# Mutating a minibinder against a bacterial HIT domain-containing protein

The target was a HIT domain-containing protein from bacteria.

Target sequence: MFTLHSRLEQDTIPVADLGVSRLCMMNDARYPWFILIPRVGGITELYELEQEVLVQVMKESCALAEAMMQAFHGQKMNVAALGNIVPQLHIHHVVRAEGDAAWPAPVWGVGQTEPMGTAQARARIQVLLPELITRLPDLAVA

Starting binder sequence: MSEEVEELLNNPSFVKGLKKILKEFANGGDYEVVLKKLKALFKVFGIVLDDEEVAEIFKKLMKKFKGEM

Co-folded model of the target and the binder:
């Protein structure tokens, strides 16, 4: 049974369900930052996924990355699965550009989170999802 | 078309997504997939449509954007 970890739920805004992953947005205005969480209970690592599910997760990750780069006009996509604090498998996607708050460092542990208001969060999602819908036919908006 | 939909036609993000979906159909894309995407697009912007509603709006939008595809 799949259940989203409470810290992920607290720190993110729900966006959509994709074919096999849940898509959430980090509540941090500093970066376009989205997280894919494969809807598979009891896993912490990519290699624990069945092969077909793993392939689909990677297709979703690539589609998300392309949509984010198009939507937010980035210079580089950062993709990472860390998990030292929240062990549930979740894959970060962060659009980076020269002059962003942490450039050129990874965003983790740098500066302070800037929470978004409801309107700002909605607007960011409304910029991304039209780009993602055209790439992923199974997208179900939250 | 409803007033609510007409206002969305002034939203750049909605229109960009809409035109891509309409182009997909014009280029031979599957009708049911296109309607599913259109339904999702409207929901992103707060408009929930049933199957009949999205099909009717699709027809009107295809006519409206005929020369842009």

Every structure and binding outcome described here was computed rather than measured.

## Trial 1: S13T+K20I

Binder S13, in helix 2, grazed target Q126, V127 and P130. Binder K20 formed a salt bridge with target E131 and rested on T134, near the like-charged R135. When S13T+K20I was modeled, the complex was destabilized, and the starting sequence remained the working design.

T13 packed against target V127 and I20 retained T134, but the salt bridge disappeared, as did binder F45's contact with target P130. Losing the charge pair probably mattered, although neither mutation was tested alone.

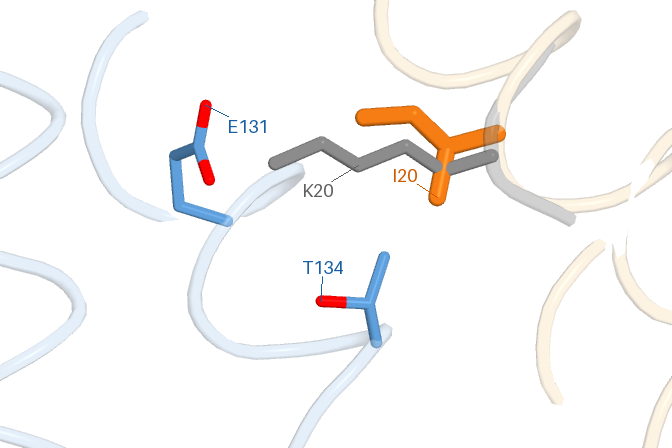
K20I beside target E131 and T134, with the old side chain gray, the new one orange and target residues blue. These views use one predicted model apiece and draw its polar contacts as dashes; the text counts only contacts that most of the models share.

## Trial 2: V33G+G46D

Binder V33, in helix 3, only brushed target P137, and the loop residue G46 had no lasting contact. For predicted binding, V33G+G46D was beneficial, and both mutations were carried forward.

G33 made no persistent contact, while D46 formed a salt bridge with target R122. Placing a carboxylate beside that arginine was the likelier source of the gain, though G33 may have contributed.

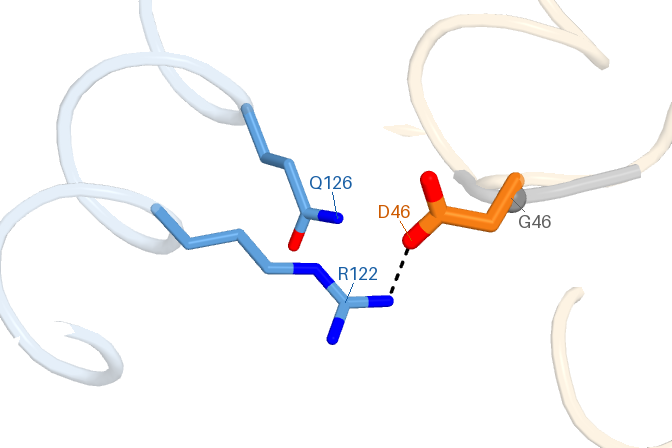
G46D with target R122 and Q126.

## Trial 3: S13I+F45K

Binder S13 lightly touched target Q126, V127 and P130, while F45, in helix 3, lay against Q126 and P130. Carrying S13I+F45K, the binder formed a far weaker predicted interaction than the working design did, and the pair was discarded.

The variant could not be placed reliably on the target. Aromatic rings stack well against proline, so a flexible, charged lysine was plausibly a poor substitute, but S13I could also have been responsible.

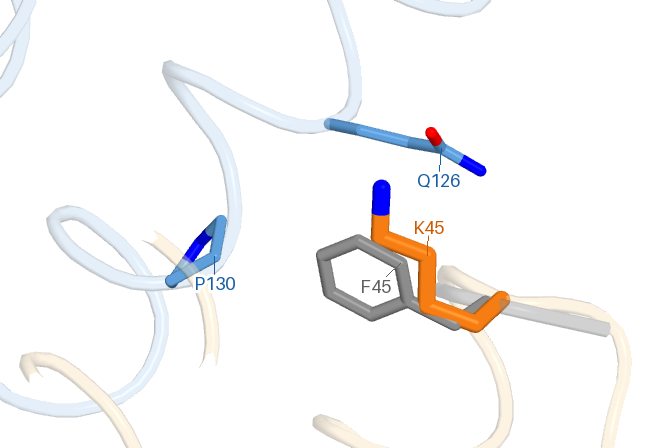
F45K overlaid on the earlier design's pose, with target Q126 and P130.

## Trial 4: I21E+K36E

Binder I21, in helix 2, made marginal contact with target T134, and binder K36, in helix 3, formed a salt bridge with target D138. I21E+K36E appeared to impair predicted binding severely and was not kept.

No dependable pose emerged. E36 may have repelled target D138, and E21 may have put a charge where the binder's helices needed nonpolar packing.

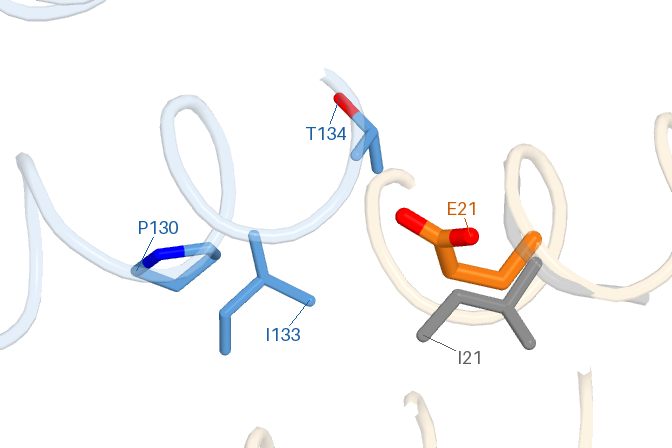
I21E overlaid on the earlier design's pose, with target P130, I133 and T134.

## Trial 5: K37I+L41D

In binder helix 3, K37 lay against target I133 and P137, and L41 against target P130 and I133. When K37I+L41D was modeled, the complex was greatly destabilized, so the working design stood.

The new contacts were uncertain. Aspartate is costly to bury against nonpolar side chains, making L41D a reasonable suspect, although the branched isoleucine at 37 might also have fitted poorly.

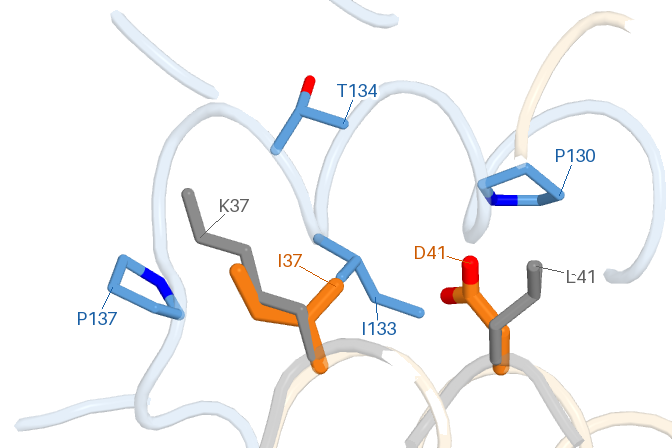
K37I+L41D overlaid on the earlier design's pose, with target P130, I133, T134 and P137.

## Trial 6: E6K

Binder E6 sat in helix 1 without any sustained target contact. As far as predicted binding went, E6K was neutral, and E6 was retained.

K6 did not engage the target either. The charge reversal was probably too far from the interface to matter.

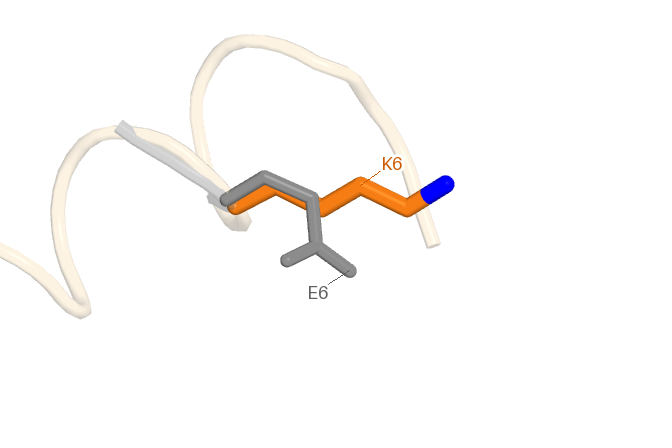
E6K, with no target residue near enough to be drawn.

## Trial 7: V44A

Binder V44, in helix 3, packed against target Q126 and L129, and its backbone hydrogen-bonded to Q126. With V44A, the binder formed a stronger predicted interaction than the working design did, and the mutation was adopted.

A44 no longer packed against target Q126 but still touched L129, and its backbone now hydrogen-bonded to R122 as well as Q126. The smaller side chain may have let the helix settle closer, and alanine also favors helical structure more than valine does.

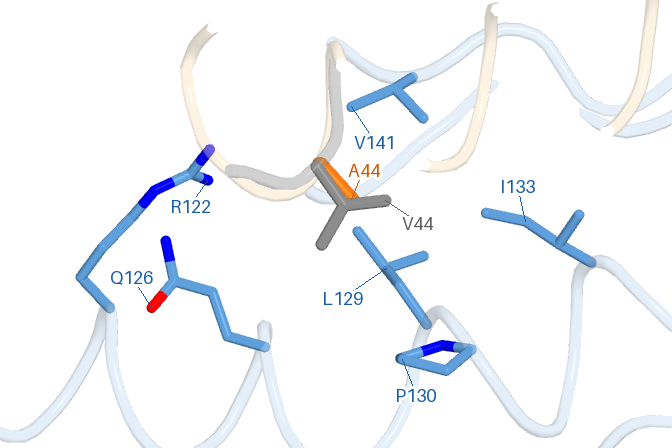
V44A with target R122, Q126, L129, P130, I133 and V141.

## Trial 8: D46E

The binder's loop residue D46 formed a salt bridge with target R122. D46E appeared to have no appreciable effect on predicted binding, so aspartate stayed.

E46 made the same salt bridge. The negative charge seemed to matter more than the length of the side chain bearing it.

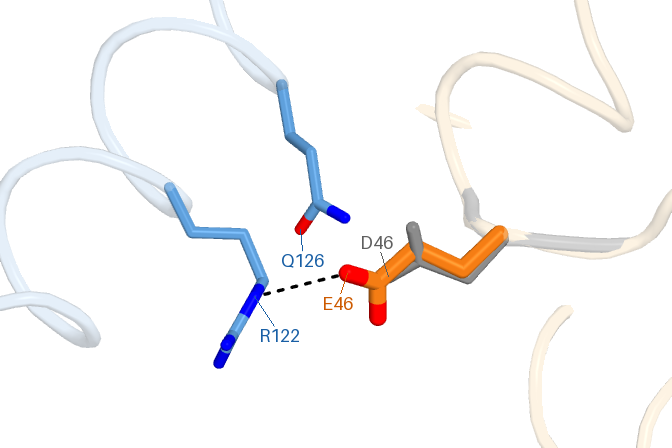
D46E with target R122 and Q126.

## Trial 9: S13I+F45T

Binder S13 skimmed target Q126, V127 and P130, and binder F45 rested on Q126 and P130. Modeling S13I+F45T gave a markedly destabilized complex, and neither mutation was retained.

There was no trustworthy pose to inspect. Threonine probably could not cover the surface that the phenyl ring had, but S13I was present here as in trial 3, leaving the cause ambiguous.

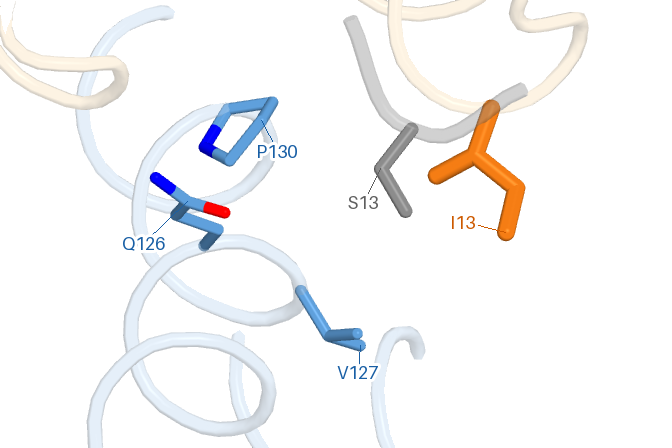
S13I overlaid on the earlier design's pose, with target Q126, V127 and P130.

## Trial 10: K37M+L41N

Binder K37 leaned on target I133 and P137, while binder L41 touched target P130. For predicted binding, K37M+L41N was highly detrimental, and it was set aside.

The binder's placement was unresolved. Methionine resembles the nonpolar stem of lysine, so suspicion fell more on the short, polar asparagine. That inference agreed with trial 5, though both trials also removed the charge at 37.

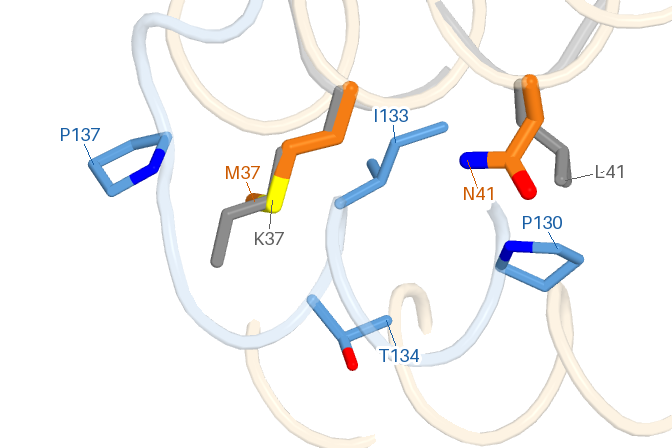
K37M+L41N overlaid on the earlier design's pose, with target P130, I133, T134 and P137.

## Trial 11: F45L

The ring of binder F45 lay across target Q126 and P130. Carrying F45L, the binder was predicted to interact far more weakly than the working design, which kept its phenylalanine.

No reliable pose was found, but this time the loss belonged to a single mutation. Hydrophobicity alone was evidently insufficient. A need for the ring's size and flat shape would also fit the lysine and threonine variants.

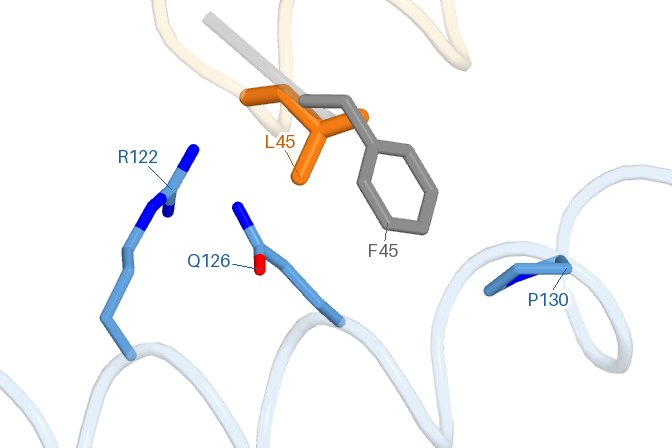
F45L overlaid on the earlier design's pose, with target R122, Q126 and P130.

## Trial 12: A40S

Binder A40, in helix 3, set its methyl group against target I133. A40S appeared to impair binding in the prediction and was dropped.

S40 still touched target I133, so the contacts did not explain the loss. A hydroxyl may have been unwelcome on this nonpolar surface, or serine may have weakened the helix.

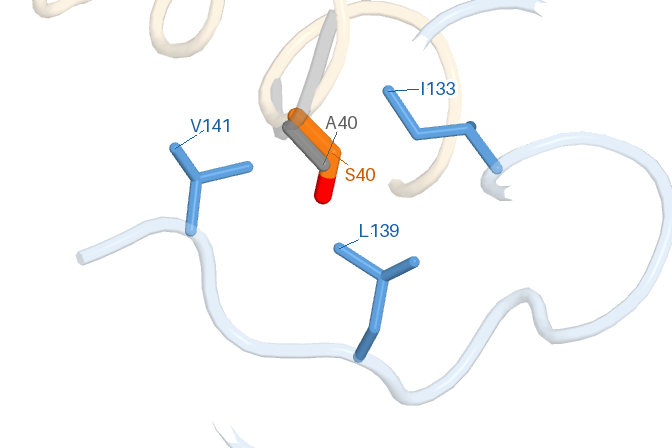
A40S with target I133, L139 and V141.

## Trial 13: S13I+A40K

Binder S13 made glancing contact with target Q126, V127 and P130, and binder A40 sat on target I133. When S13I+A40K was modeled, the complex was strongly destabilized, and the working design was unchanged.

New contacts could not be assigned with confidence. A long, charged lysine probably suited position 40 poorly, consistent with a preference for small, nonpolar residues. However, every variant containing S13I had fared badly, so its share remained unknown.

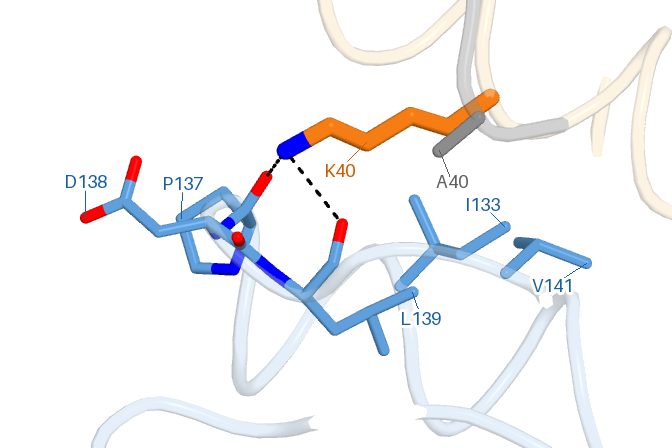
A40K with target I133, P137, D138, L139 and V141.

## Trial 14: S13H+E24Q

In binder helix 2, S13 just reached target Q126, V127 and P130, and E24 had no regular partner on the target. In terms of predicted binding, S13H+E24Q was beneficial, and both mutations entered the working design.

H13 packed against target V127. Binder Q24 hydrogen-bonded to the backbone of target T134, and binder K37 regained a bond to that backbone. Unlike a carboxylate, glutamine's amide can donate a hydrogen bond to a carbonyl, while histidine offers more packing surface than serine. Either mutation, or both, could have supplied the gain.

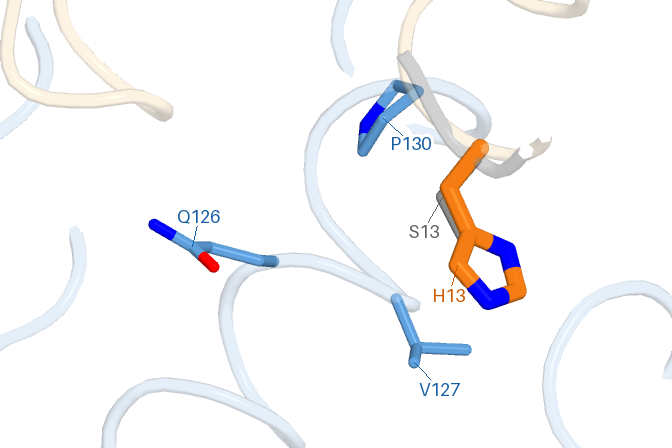
S13H with target Q126, V127 and P130.

## Trial 15: L41M+A44H

Binder L41 rested on target P130 and I133. Binder A44 touched target L129 and hydrogen-bonded through its backbone to Q126. With L41M+A44H, the predicted interaction was far weaker than that of the working design, and the pair was rejected.

The variant lacked a well-defined pose. Crowding by histidine would fit the earlier preference for alanine over valine, although the more flexible methionine at 41 could also have been costly.

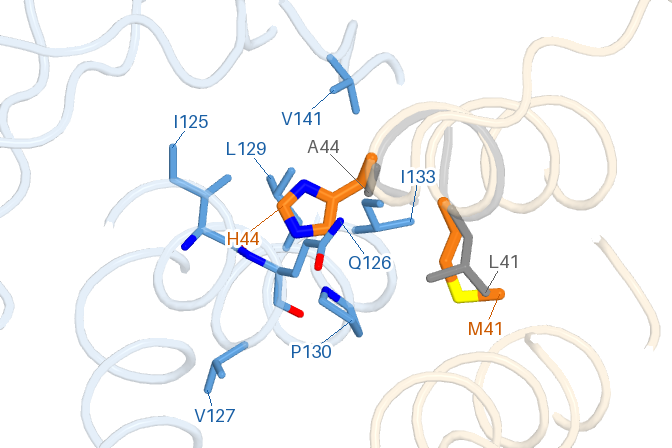
L41M+A44H overlaid on the earlier design's pose, with target residues including Q126, L129, P130 and I133.

## Trial 16: G17A+V34S

Binder G17, in helix 2, scarcely touched target P130 and T134, and V34, in helix 3, had no stable target contact. G17A+V34S appeared to leave predicted binding about the same and was not carried forward.

A17 packed against target P130 and S34 remained unengaged, while binder K20 lost its salt bridge with target E131. The gain and loss may have offset each other.

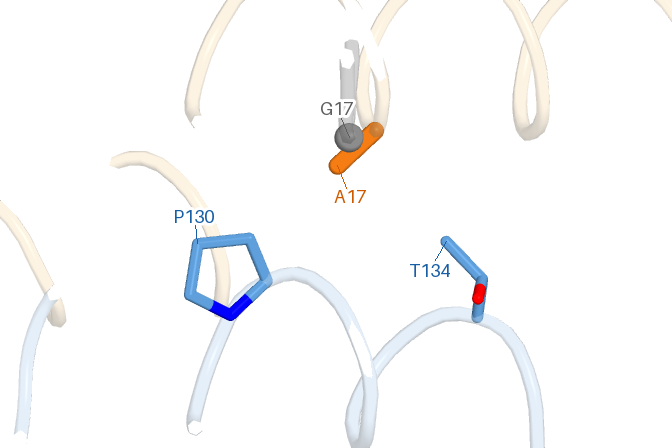
G17A with target P130 and T134.

## Trial 17: G17A

Binder G17, with its faint contacts to target P130 and T134, was next mutated alone. When G17A was modeled, the complex was essentially unaffected, and glycine stayed.

Again A17 met target P130, and binder K20 parted from target E131. That exchange therefore followed from G17A, suggesting that V34S had done little.

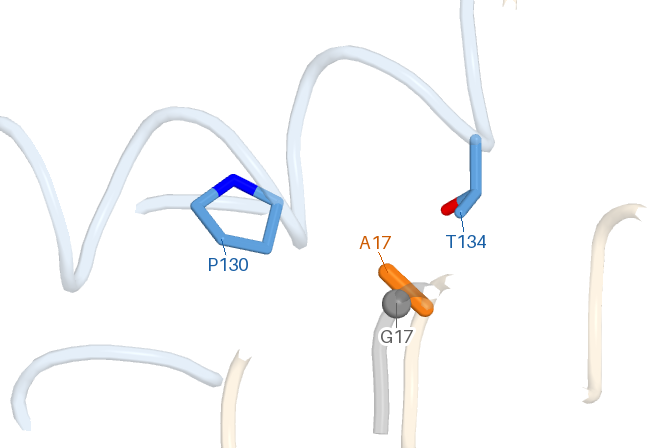
G17A beside target P130 and T134.

## Trial 18: D46H

Binder D46 paired its negative charge with target R122. As far as predicted binding went, D46H was detrimental, and D46 was kept.

H46 hydrogen-bonded to target R122 and packed against it, but the salt bridge was gone, as was binder K37's bond to the backbone of target T134. Together with the neutral D46E, this suggested that the position favored a negative charge.

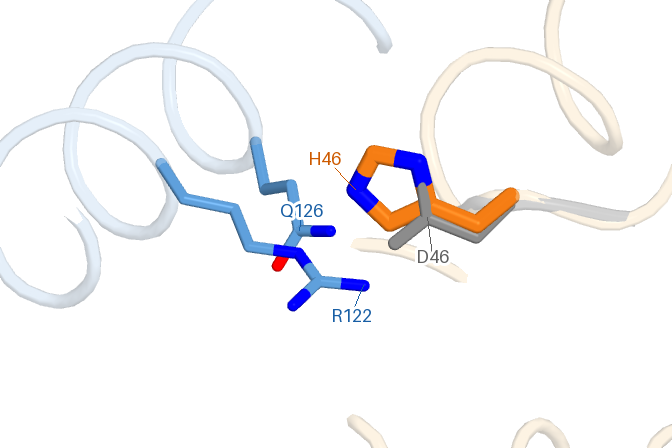
D46H with target R122 and Q126.

## The design carrying S13H+E24Q+V33G+V44A+G46D

The best design combined the mutations of trials 2, 7 and 14. Its interface was modeled with confidence, and its predicted binding was far better than that of the starting binder.

Final binder sequence: MSEEVEELLNNPHFVKGLKKILKQFANGGDYEGVLKKLKALFKAFDIVLDDEEVAEIFKKLMKKFKGEM

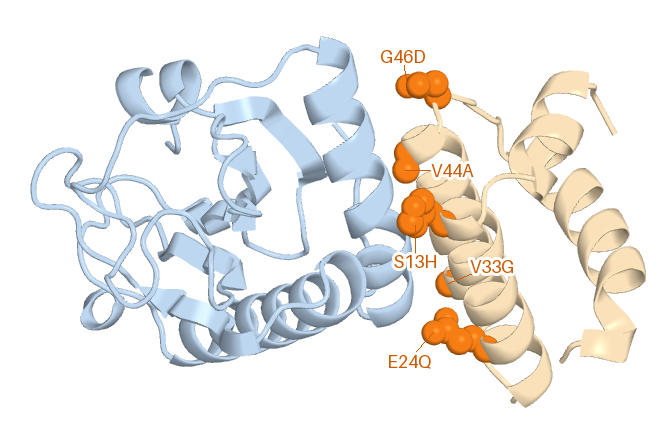
The final complex, with the target pale blue, the binder pale orange and the side chains that differ from the start as orange spheres.

## What the predictions favored against this target

The predictions favored a binder helix fitted closely to the nonpolar patch of target L129, P130 and I133. Single mutations supported phenylalanine at binder position 45 and the small, nonpolar alanine at 40 and 44. Leucine at 41 also seemed important, although it was only ever changed alongside another residue.

Polar contacts surrounded this core. The best supported was an acidic residue, aspartate or glutamate, at binder position 46 facing target R122. Binder K16 and K20 paired with target E131, and binder K36 with target D138. Binder Q24 and K37 hydrogen-bonded to the target backbone at T134, and binder K43 did so at V141, while binder H13 added packing against target V127. The separate contributions of these other residues were not established.

The predictions disfavored replacing the ring at binder position 45, even with leucine, adding a hydroxyl at 40, or exchanging the acid at 46 for histidine. Paired mutations argued more tentatively against polar residues at 41, bulk at 40 or 44, isoleucine at 13, acids at 21 or 36, and removal of the lysines at 20 or 37.